Interviewer: The target is a DUF2384 domain-containing protein, with this sequence: MTIATTAPLGETAQILGVRYRLHNGFDLIEMSNRGIARSELIKLAEYLAISPGQLIRLLPISERTVQRHGDAKPFSRAVSEQVIQIASVAARGVAVFEDRDHFLYWLKQPCVALGNKVPLELLNSRFGADIVLNELGRIEHGVFA

The starting minibinder is: MLSEEEKEAVRKYLRPFAPLIRKKVREAGGDPEVQRRAALNKWLILQGYENPEDYDFLLKEIE

Co-folded model of the target and the binder:
Amino acid sequence: MTIATTAPLGETAQILGVRYRLHNGFDLIEMSNRGIARSELIKLAEYLAISPGQLIRLLPISERTVQRHGDAKPFSRAVSEQVIQIASVAARGVAVFEDRDHFLYWLKQPCVALGNKVPLELLNSRFGADIVLNELGRIEHGVFA
Amino acid sequence: MLSEEEKEAVRKYLRPFAPLIRKKVREAGGDPEVQRRAALNKWLILQGYENPEDYDFLLKEIE
Repeated sequence: MTIATTAPLGETAQILGVRYRLHNGFDLIEMSNRGIARSELIKLAEYLAISPGQLIRLLPISERTVQRHGDAKPFSRAVSEQVIQIASVAARGVAVFEDRDHFLYWLKQPCVALGNKVPLELLNSRFGADIVLNELGRIEHGVFA
Repeated sequence: MLSEEEKEAVRKYLRPFAPLIRKKVREAGGDPEVQRRAALNKWLILQGYENPEDYDFLLKEIE
């Protein structure tokens, strides 16, 4: 399952604070090509209620490299895609729980169904994001349906 | 068989689910106690817990 076509695109854009409309997955590709700047990274960290440092640990970039990065300079495509992916997972998770704080609590605690792994920590890779999305789908259809 | 610490850990784990479970129980109609028990059993099985009868202490969390 890909996150681009099943995530609430409007909510993803709002989480990142971008002002243009996202209609489909091709718009996510274009956003990743333009690149995410520091302000979008900060907004995502604020939305998740984690520090920017905690968020950077989920990204394919070192803290040293971020420290040297210009505030207005877009991050690489790889970093930008990861930021967008995390925002999309968050948009999906909030939709499933119908509450940001309940989703964030779930996101940050060991998850029994995932062998006590913490879902937030799985968001450091595409494979981990897919595992989290699959579990959100199981919750939506198995618990809330 | 569950310690008080283990019971509290499960309560905390259930809490983000509880509001929507309660909503689903209300929407289902019929006997609320039957619906709460059915919903709790589904949640326990989905998470991978065994022996749902050991978790009756959770029923009040979804009342």

Designer: Every structure here, and every verdict on whether binding rises, falls or holds, is computed rather than measured.

Interviewer: Does I to L at position 62 reduce the binder's affinity for the target?

Designer: No, predicted affinity increases, and this variant becomes the parent. Position 62 is in the binder's third helix, where neither side chain keeps a steady hold on the target. Elsewhere, binder P16 gains target W106 and binder I21 gains target F144, while binder Y13 leaves target C111 and binder K24 loses a hydrogen bond to the F144 backbone. Any benefit is presumably indirect, and these mixed shifts don't clearly explain it.

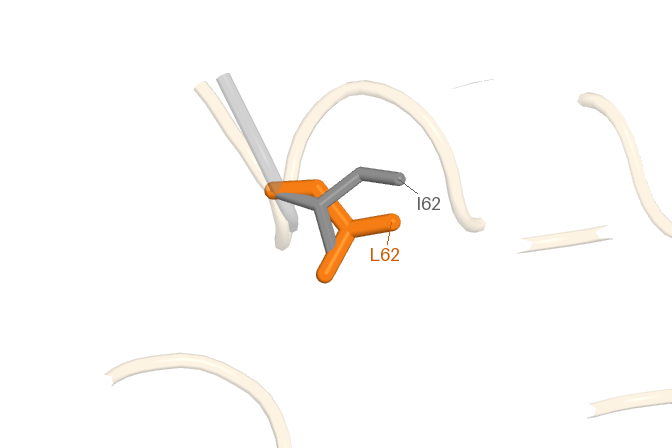
I to L at position 62, with the old side chain gray and the new one orange; target residues, blue in close-ups, are too distant to appear here. Each close-up shows one of several predicted models, with close polar atoms joined by dashes; a bond that most other predictions lack is treated as absent in the text.

Interviewer: What is your verdict on L to H at position 46: tighter, looser or the same binding?

Designer: Looser, by prediction. This leucine in the binder's second helix rests against target R138, I139 and V143, and its backbone hydrogen-bonds to R138. Histidine reaches target A113 and hydrogen-bonds to target E135, but gives up I139 and the backbone bond. The new polar contact may not repay the cost of partly burying a polar ring.

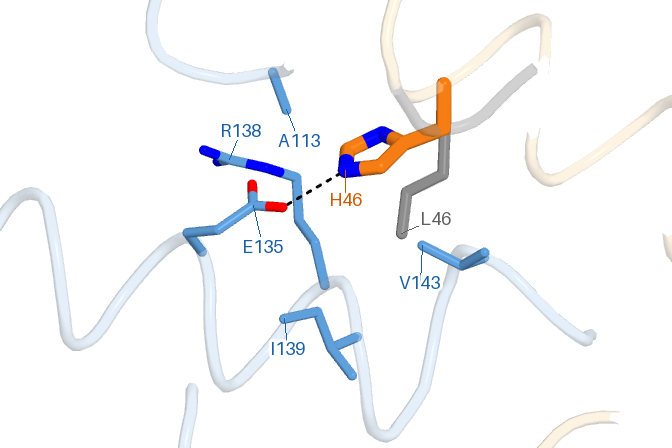
L to H at position 46, with target A113, E135, R138, I139 and V143.

Interviewer: Would P to L at position 19 leave the binder binding any differently from the parent?

Designer: Yes, it is expected to bind more weakly. Both residues touch target H102 from the binder's first helix, so that contact doesn't explain it. The contacts of binder P16 with target W106 and binder I21 with target F144 disappear, suggesting that proline's constrained backbone helps position its neighbours.

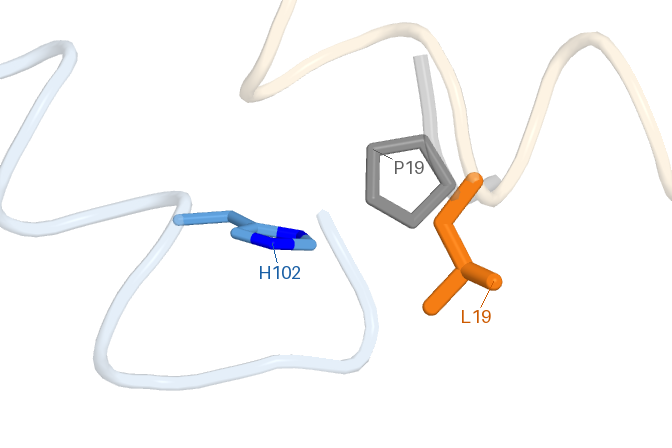
P to L at position 19, beside target H102.

Interviewer: In your opinion, does L to Q at position 20 push affinity up or down?

Designer: Down, in the predictions. Leucine, in the binder's first helix, lies against target F97, E98 and F144. Glutamine keeps the last two and makes hydrogen bonds to target E98 and the V96 backbone, but loses F97. I infer that nonpolar contact with that ring is worth more than the added bonds.

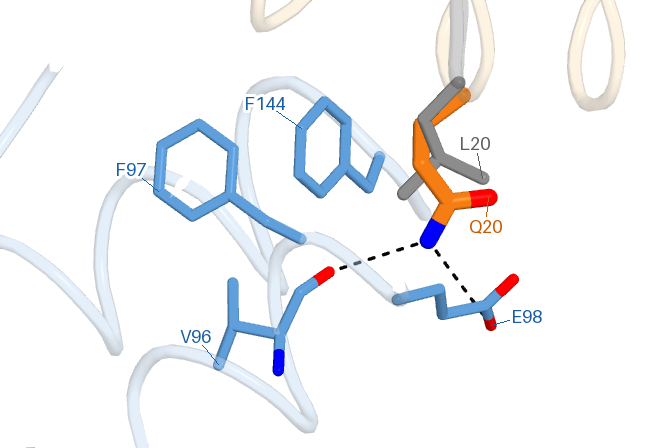
L to Q at position 20, with target V96, F97, E98 and F144.

Interviewer: Does Y to W at position 49 improve recognition of the target?

Designer: No, predicted recognition worsens sharply. This binder loop residue touches target V112 with either ring, so the contacts leave the drop unexplained. The larger indole may fit the loop poorly, or tyrosine's hydroxyl may matter.

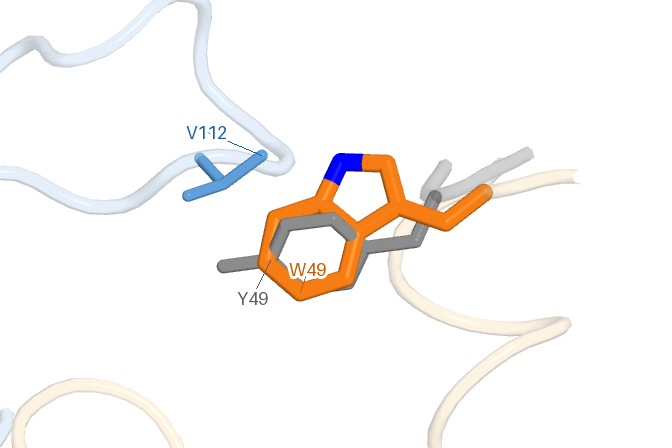
Y to W at position 49, beside target V112.

Interviewer: Does F to M at position 17 reduce affinity?

Designer: Yes, computed affinity falls a long way. Phenylalanine reaches from the binder's first helix into a hydrophobic cluster of target F97, W106, I139 and F144. The methionine variant cannot be placed reliably on the target, so I can't describe its contacts. A slim, flexible chain is probably a poor substitute for a broad, rigid ring among those aromatics.

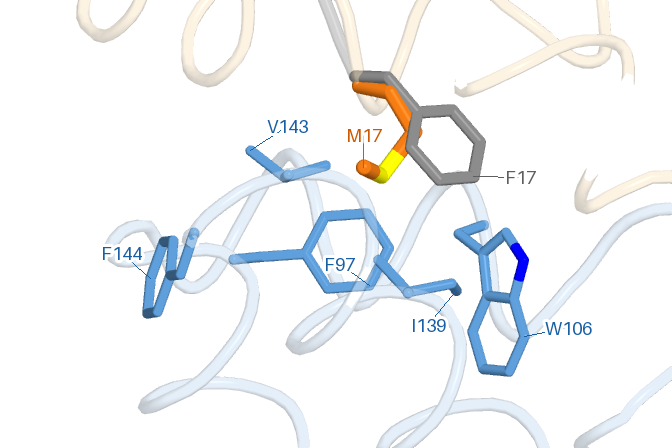
F to M at position 17, with target F97, W106, I139, V143 and F144.

Interviewer: And L to E at position 46: tighter, looser or the same?

Designer: Much looser, as modelled. The backbone hydrogen bond to target R138 survives, but the side-chain packing against target R138, I139 and V143 goes, and no salt bridge forms with the arginine. The likely burden is a negative charge beside a nonpolar patch, where a carboxylate loses access to water without gaining a partner.

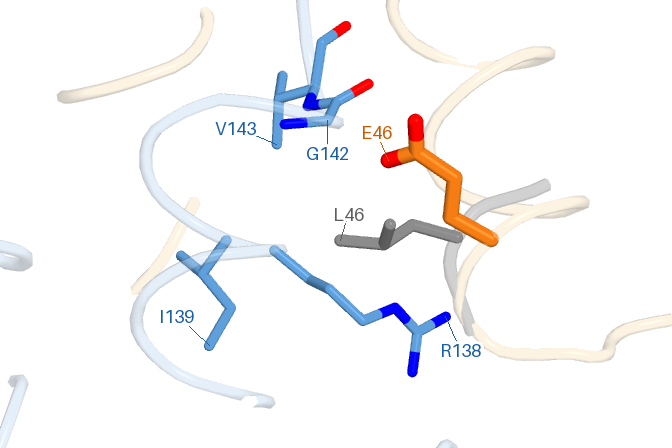
L to E at position 46, with target R138, I139, G142 and V143.

Interviewer: Would K to E at position 42 make binding any different from the parent's?

Designer: Yes, predicted binding is far weaker. This lysine in the binder's second helix only grazes target G142 and A145, and glutamate only grazes target V143, so direct contacts explain little. Reversing the charge may be unfavourable near the target's C-terminal carboxylate, or may disturb the binder itself. Among other shifts, binder F17 loses target F144.

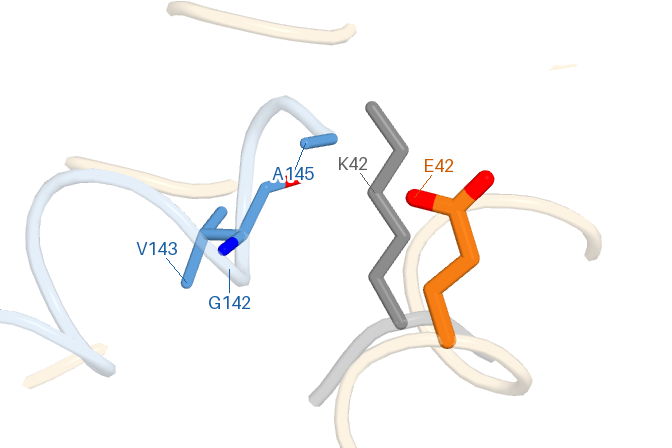
K to E at position 42, with target G142, V143 and A145.

Interviewer: Which way do you think P to F at position 16 moves affinity?

Designer: Down, and steeply, according to the prediction. This proline in the binder's first helix nestles against target H102, Y105 and W106. With phenylalanine, no trustworthy bound arrangement emerges. Proline's compact ring probably suits that aromatic surface where a much larger one cannot fit, and its effect on the backbone may count too.

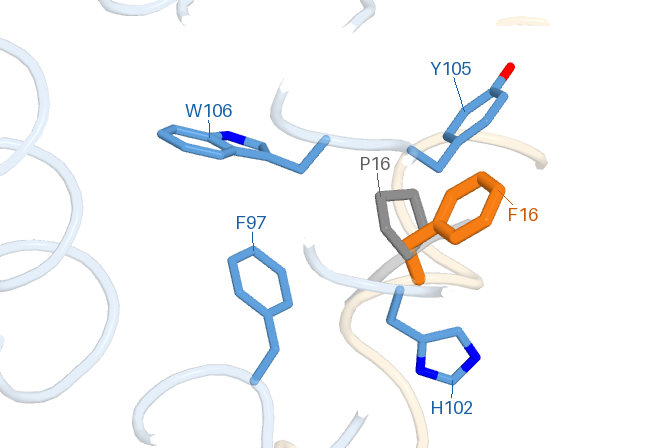
P to F at position 16, with target F97, H102, Y105 and W106.

Interviewer: Does P to N at position 19 confer better recognition?

Designer: No, modelled recognition worsens. Asparagine still touches target H102, but as with leucine, binder P16 loses target W106 and binder I21 loses target F144. A polar and a nonpolar replacement share these losses, which points to proline's backbone geometry as the useful feature.

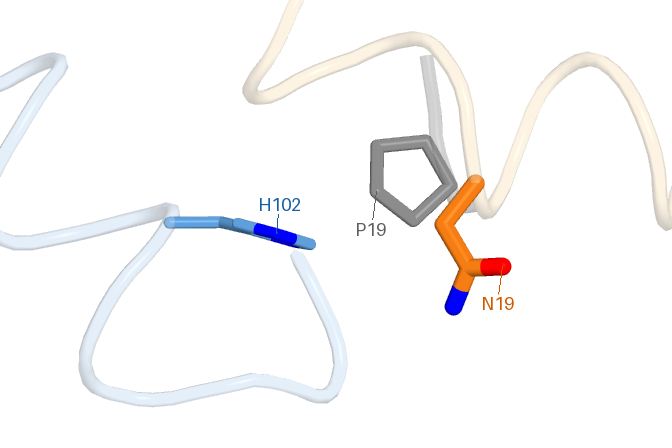
P to N at position 19, beside target H102.

Interviewer: Does Y to Q at position 13 lower the binder's affinity?

Designer: No, affinity is predicted to rise, and this variant is the new parent. Tyrosine, in the binder's first helix, simply leans on target V112. Glutamine keeps that contact and adds hydrogen bonds to the backbone of target P110 and V112. Its amide appears to satisfy polar groups on this target loop without sacrificing packing.

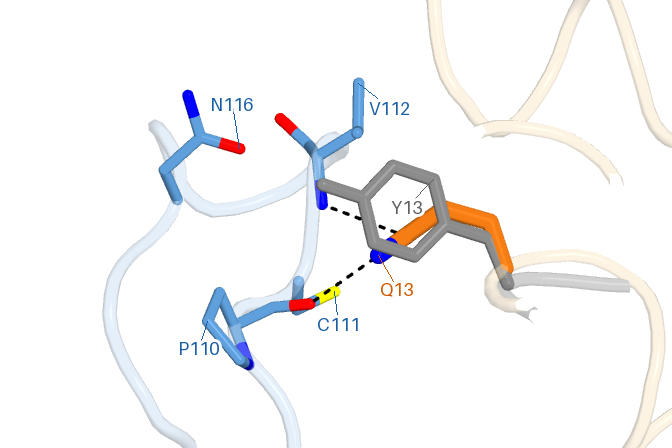
Y to Q at position 13, with target P110, C111, V112 and N116.

Interviewer: Your verdict on R to Y at position 15: tighter, looser or the same?

Designer: Tighter, as computed, so the parent now carries Y15 along with Q13 and L62. From the binder's first helix, arginine touches only target Y105, whereas tyrosine meets both Y105 and H102. A flat ring plausibly covers these target rings better than a flexible, charged chain does.

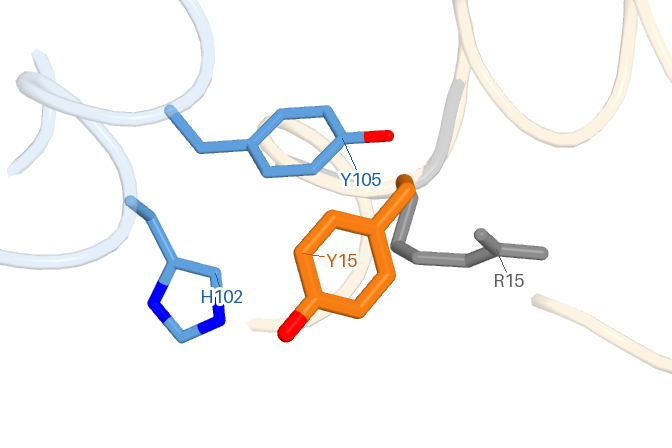
R to Y at position 15, with target H102 and Y105.

Interviewer: Would a variant with L to Y at position 46 bind any differently from that parent?

Designer: No, essentially no differently in the predictions, so leucine stays. Tyrosine keeps target R138, I139 and V143, adds A113 and E135, and hydrogen-bonds to E135. Binder K42 also gains a hydrogen bond to the backbone of target A145. However, the backbone bond to R138 goes, and binder Y49 loses target V112. The gains and losses may cancel.

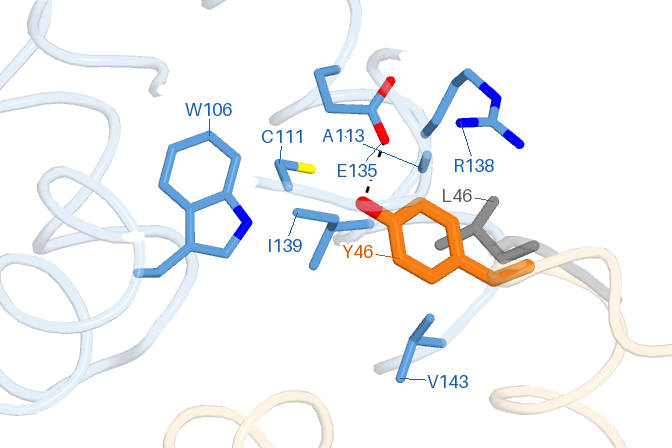
L to Y at position 46, with target residues including A113, E135, R138, I139 and V143.

Interviewer: Would you say L to A at position 46 pushes affinity up or down?

Designer: Neither, it seems from the modelling, and the parent is unchanged. Alanine keeps the backbone bond to target R138 but loses leucine's packing, while binder K42 again bonds to the backbone of target A145. Bulk therefore looks dispensable here. That suggests histidine and glutamate suffer from their polarity or charge more than from lost packing, though they are compared with an earlier parent.

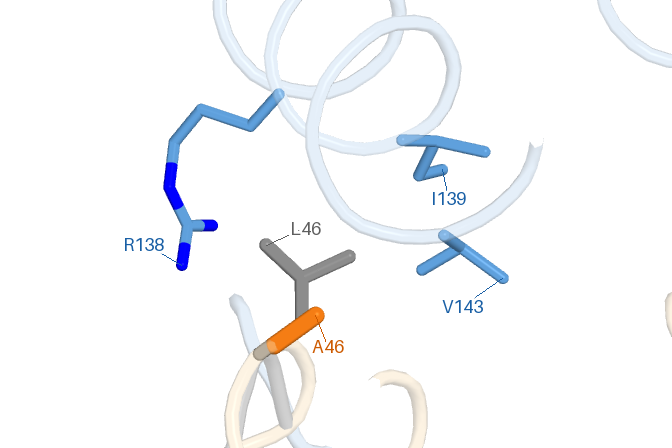
L to A at position 46, with target R138, I139 and V143.

Interviewer: Is the target recognised better with L to F at position 20?

Designer: No, predicted recognition is far worse. Phenylalanine keeps target E98 and F144 but, like glutamine, loses F97, and binder I21 comes away from target F144. Being hydrophobic is apparently not enough: leucine's branched tip may enter a space that a rigid ring cannot.

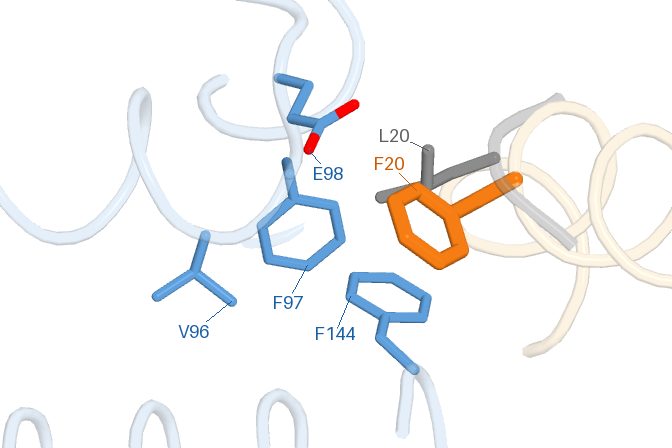
L to F at position 20, with target V96, F97, E98 and F144.

Interviewer: Does F to I at position 17 cost the binder affinity?

Designer: Yes, a large loss is predicted. Isoleucine still meets target F97, I139 and F144 but no longer reaches W106, and binder I21 loses target F144. Taken with methionine, this suggests that the cluster needs the reach and flat face of phenylalanine.

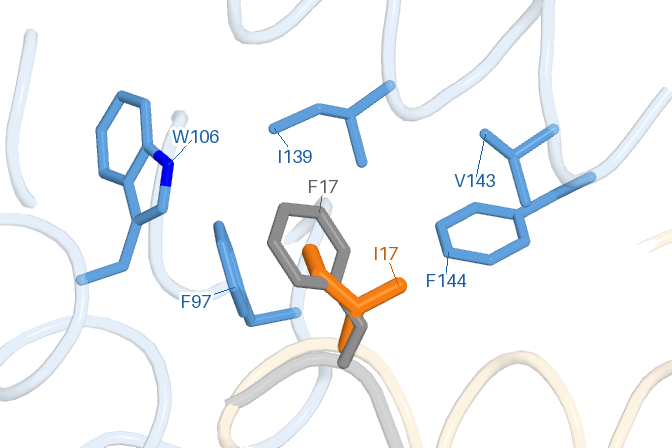
F to I at position 17, with target F97, W106, I139, V143 and F144.

Interviewer: Tighter, looser or the same for K to H at position 23?

Designer: The same, by prediction, so the parent keeps lysine. It forms a salt bridge from the binder's first helix to target E98, while histidine makes no lasting target contact. The bridge seems to add little, as is common when water competes for both charges.

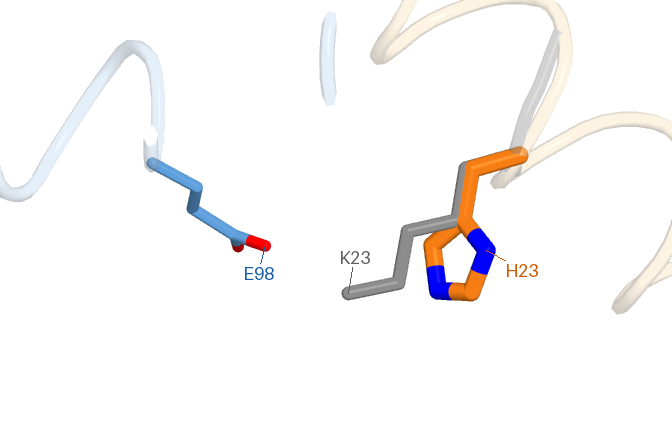
K to H at position 23, beside target E98.

Interviewer: Would L to Y at position 20 change binding relative to the parent?

Designer: Yes, it is expected to be much weaker. Tyrosine touches target E98 and F144 and hydrogen-bonds to the F144 backbone, yet it misses target F97, and binder I21 loses F144. Every replacement at position 20 gives up F97, and added hydrogen bonds don't appear to make up for it.

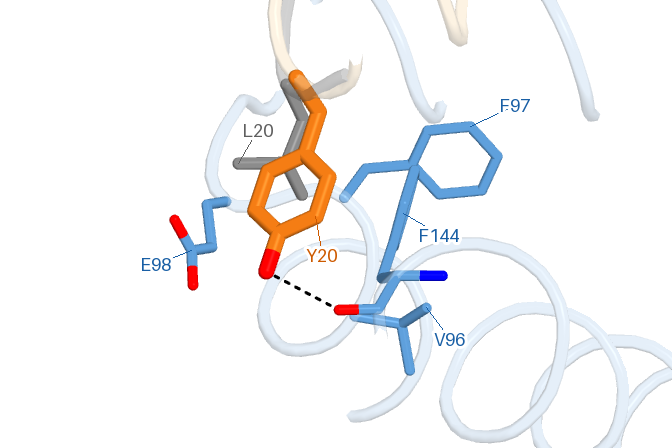
L to Y at position 20, with target V96, F97, E98 and F144.

Interviewer: Which design comes out best overall?

Designer: The one combining I to L at position 62, Y to Q at position 13 and R to Y at position 15. Its predicted binding is far better than the starting design's, and its interface is modelled with confidence. Its sequence is: MLSEEEKEAVRKQLYPFAPLIRKKVREAGGDPEVQRRAALNKWLILQGYENPEDYDFLLKELE

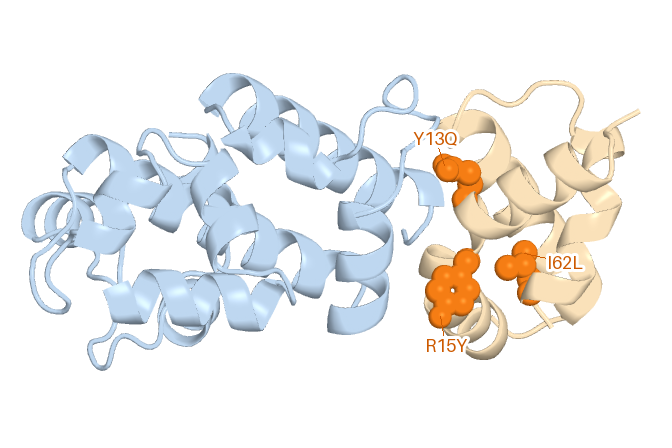
The whole final complex, with the target pale blue, the binder pale orange and the side chains that differ from the start as orange spheres.

Interviewer: What does this target want from a binder?

Designer: The predictions favor a closely fitted nonpolar core on the binder's first helix: phenylalanine at 17 among target F97, W106, I139 and F144, leucine at 20 reaching target F97, and prolines at 16 and 19 by target H102. Around it, they favor glutamine at 13 to bond with the target backbone at P110 and V112, and tyrosine at 15 against target H102 and Y105. Tyrosine is preferred to tryptophan at 49, and leucine to isoleucine at 62, for unclear reasons. Binder I21 and W43 also touch target V143, but no variant tests them.

There is latitude at binder position 23, where the salt bridge seems optional, and at 46, which accepts leucine, tyrosine or alanine. The predictions argue against glutamate at 42 or 46, histidine at 46, aliphatic substitutes at 17, aromatic rings at 16 or 20, and trading the contact with target F97 for hydrogen bonds.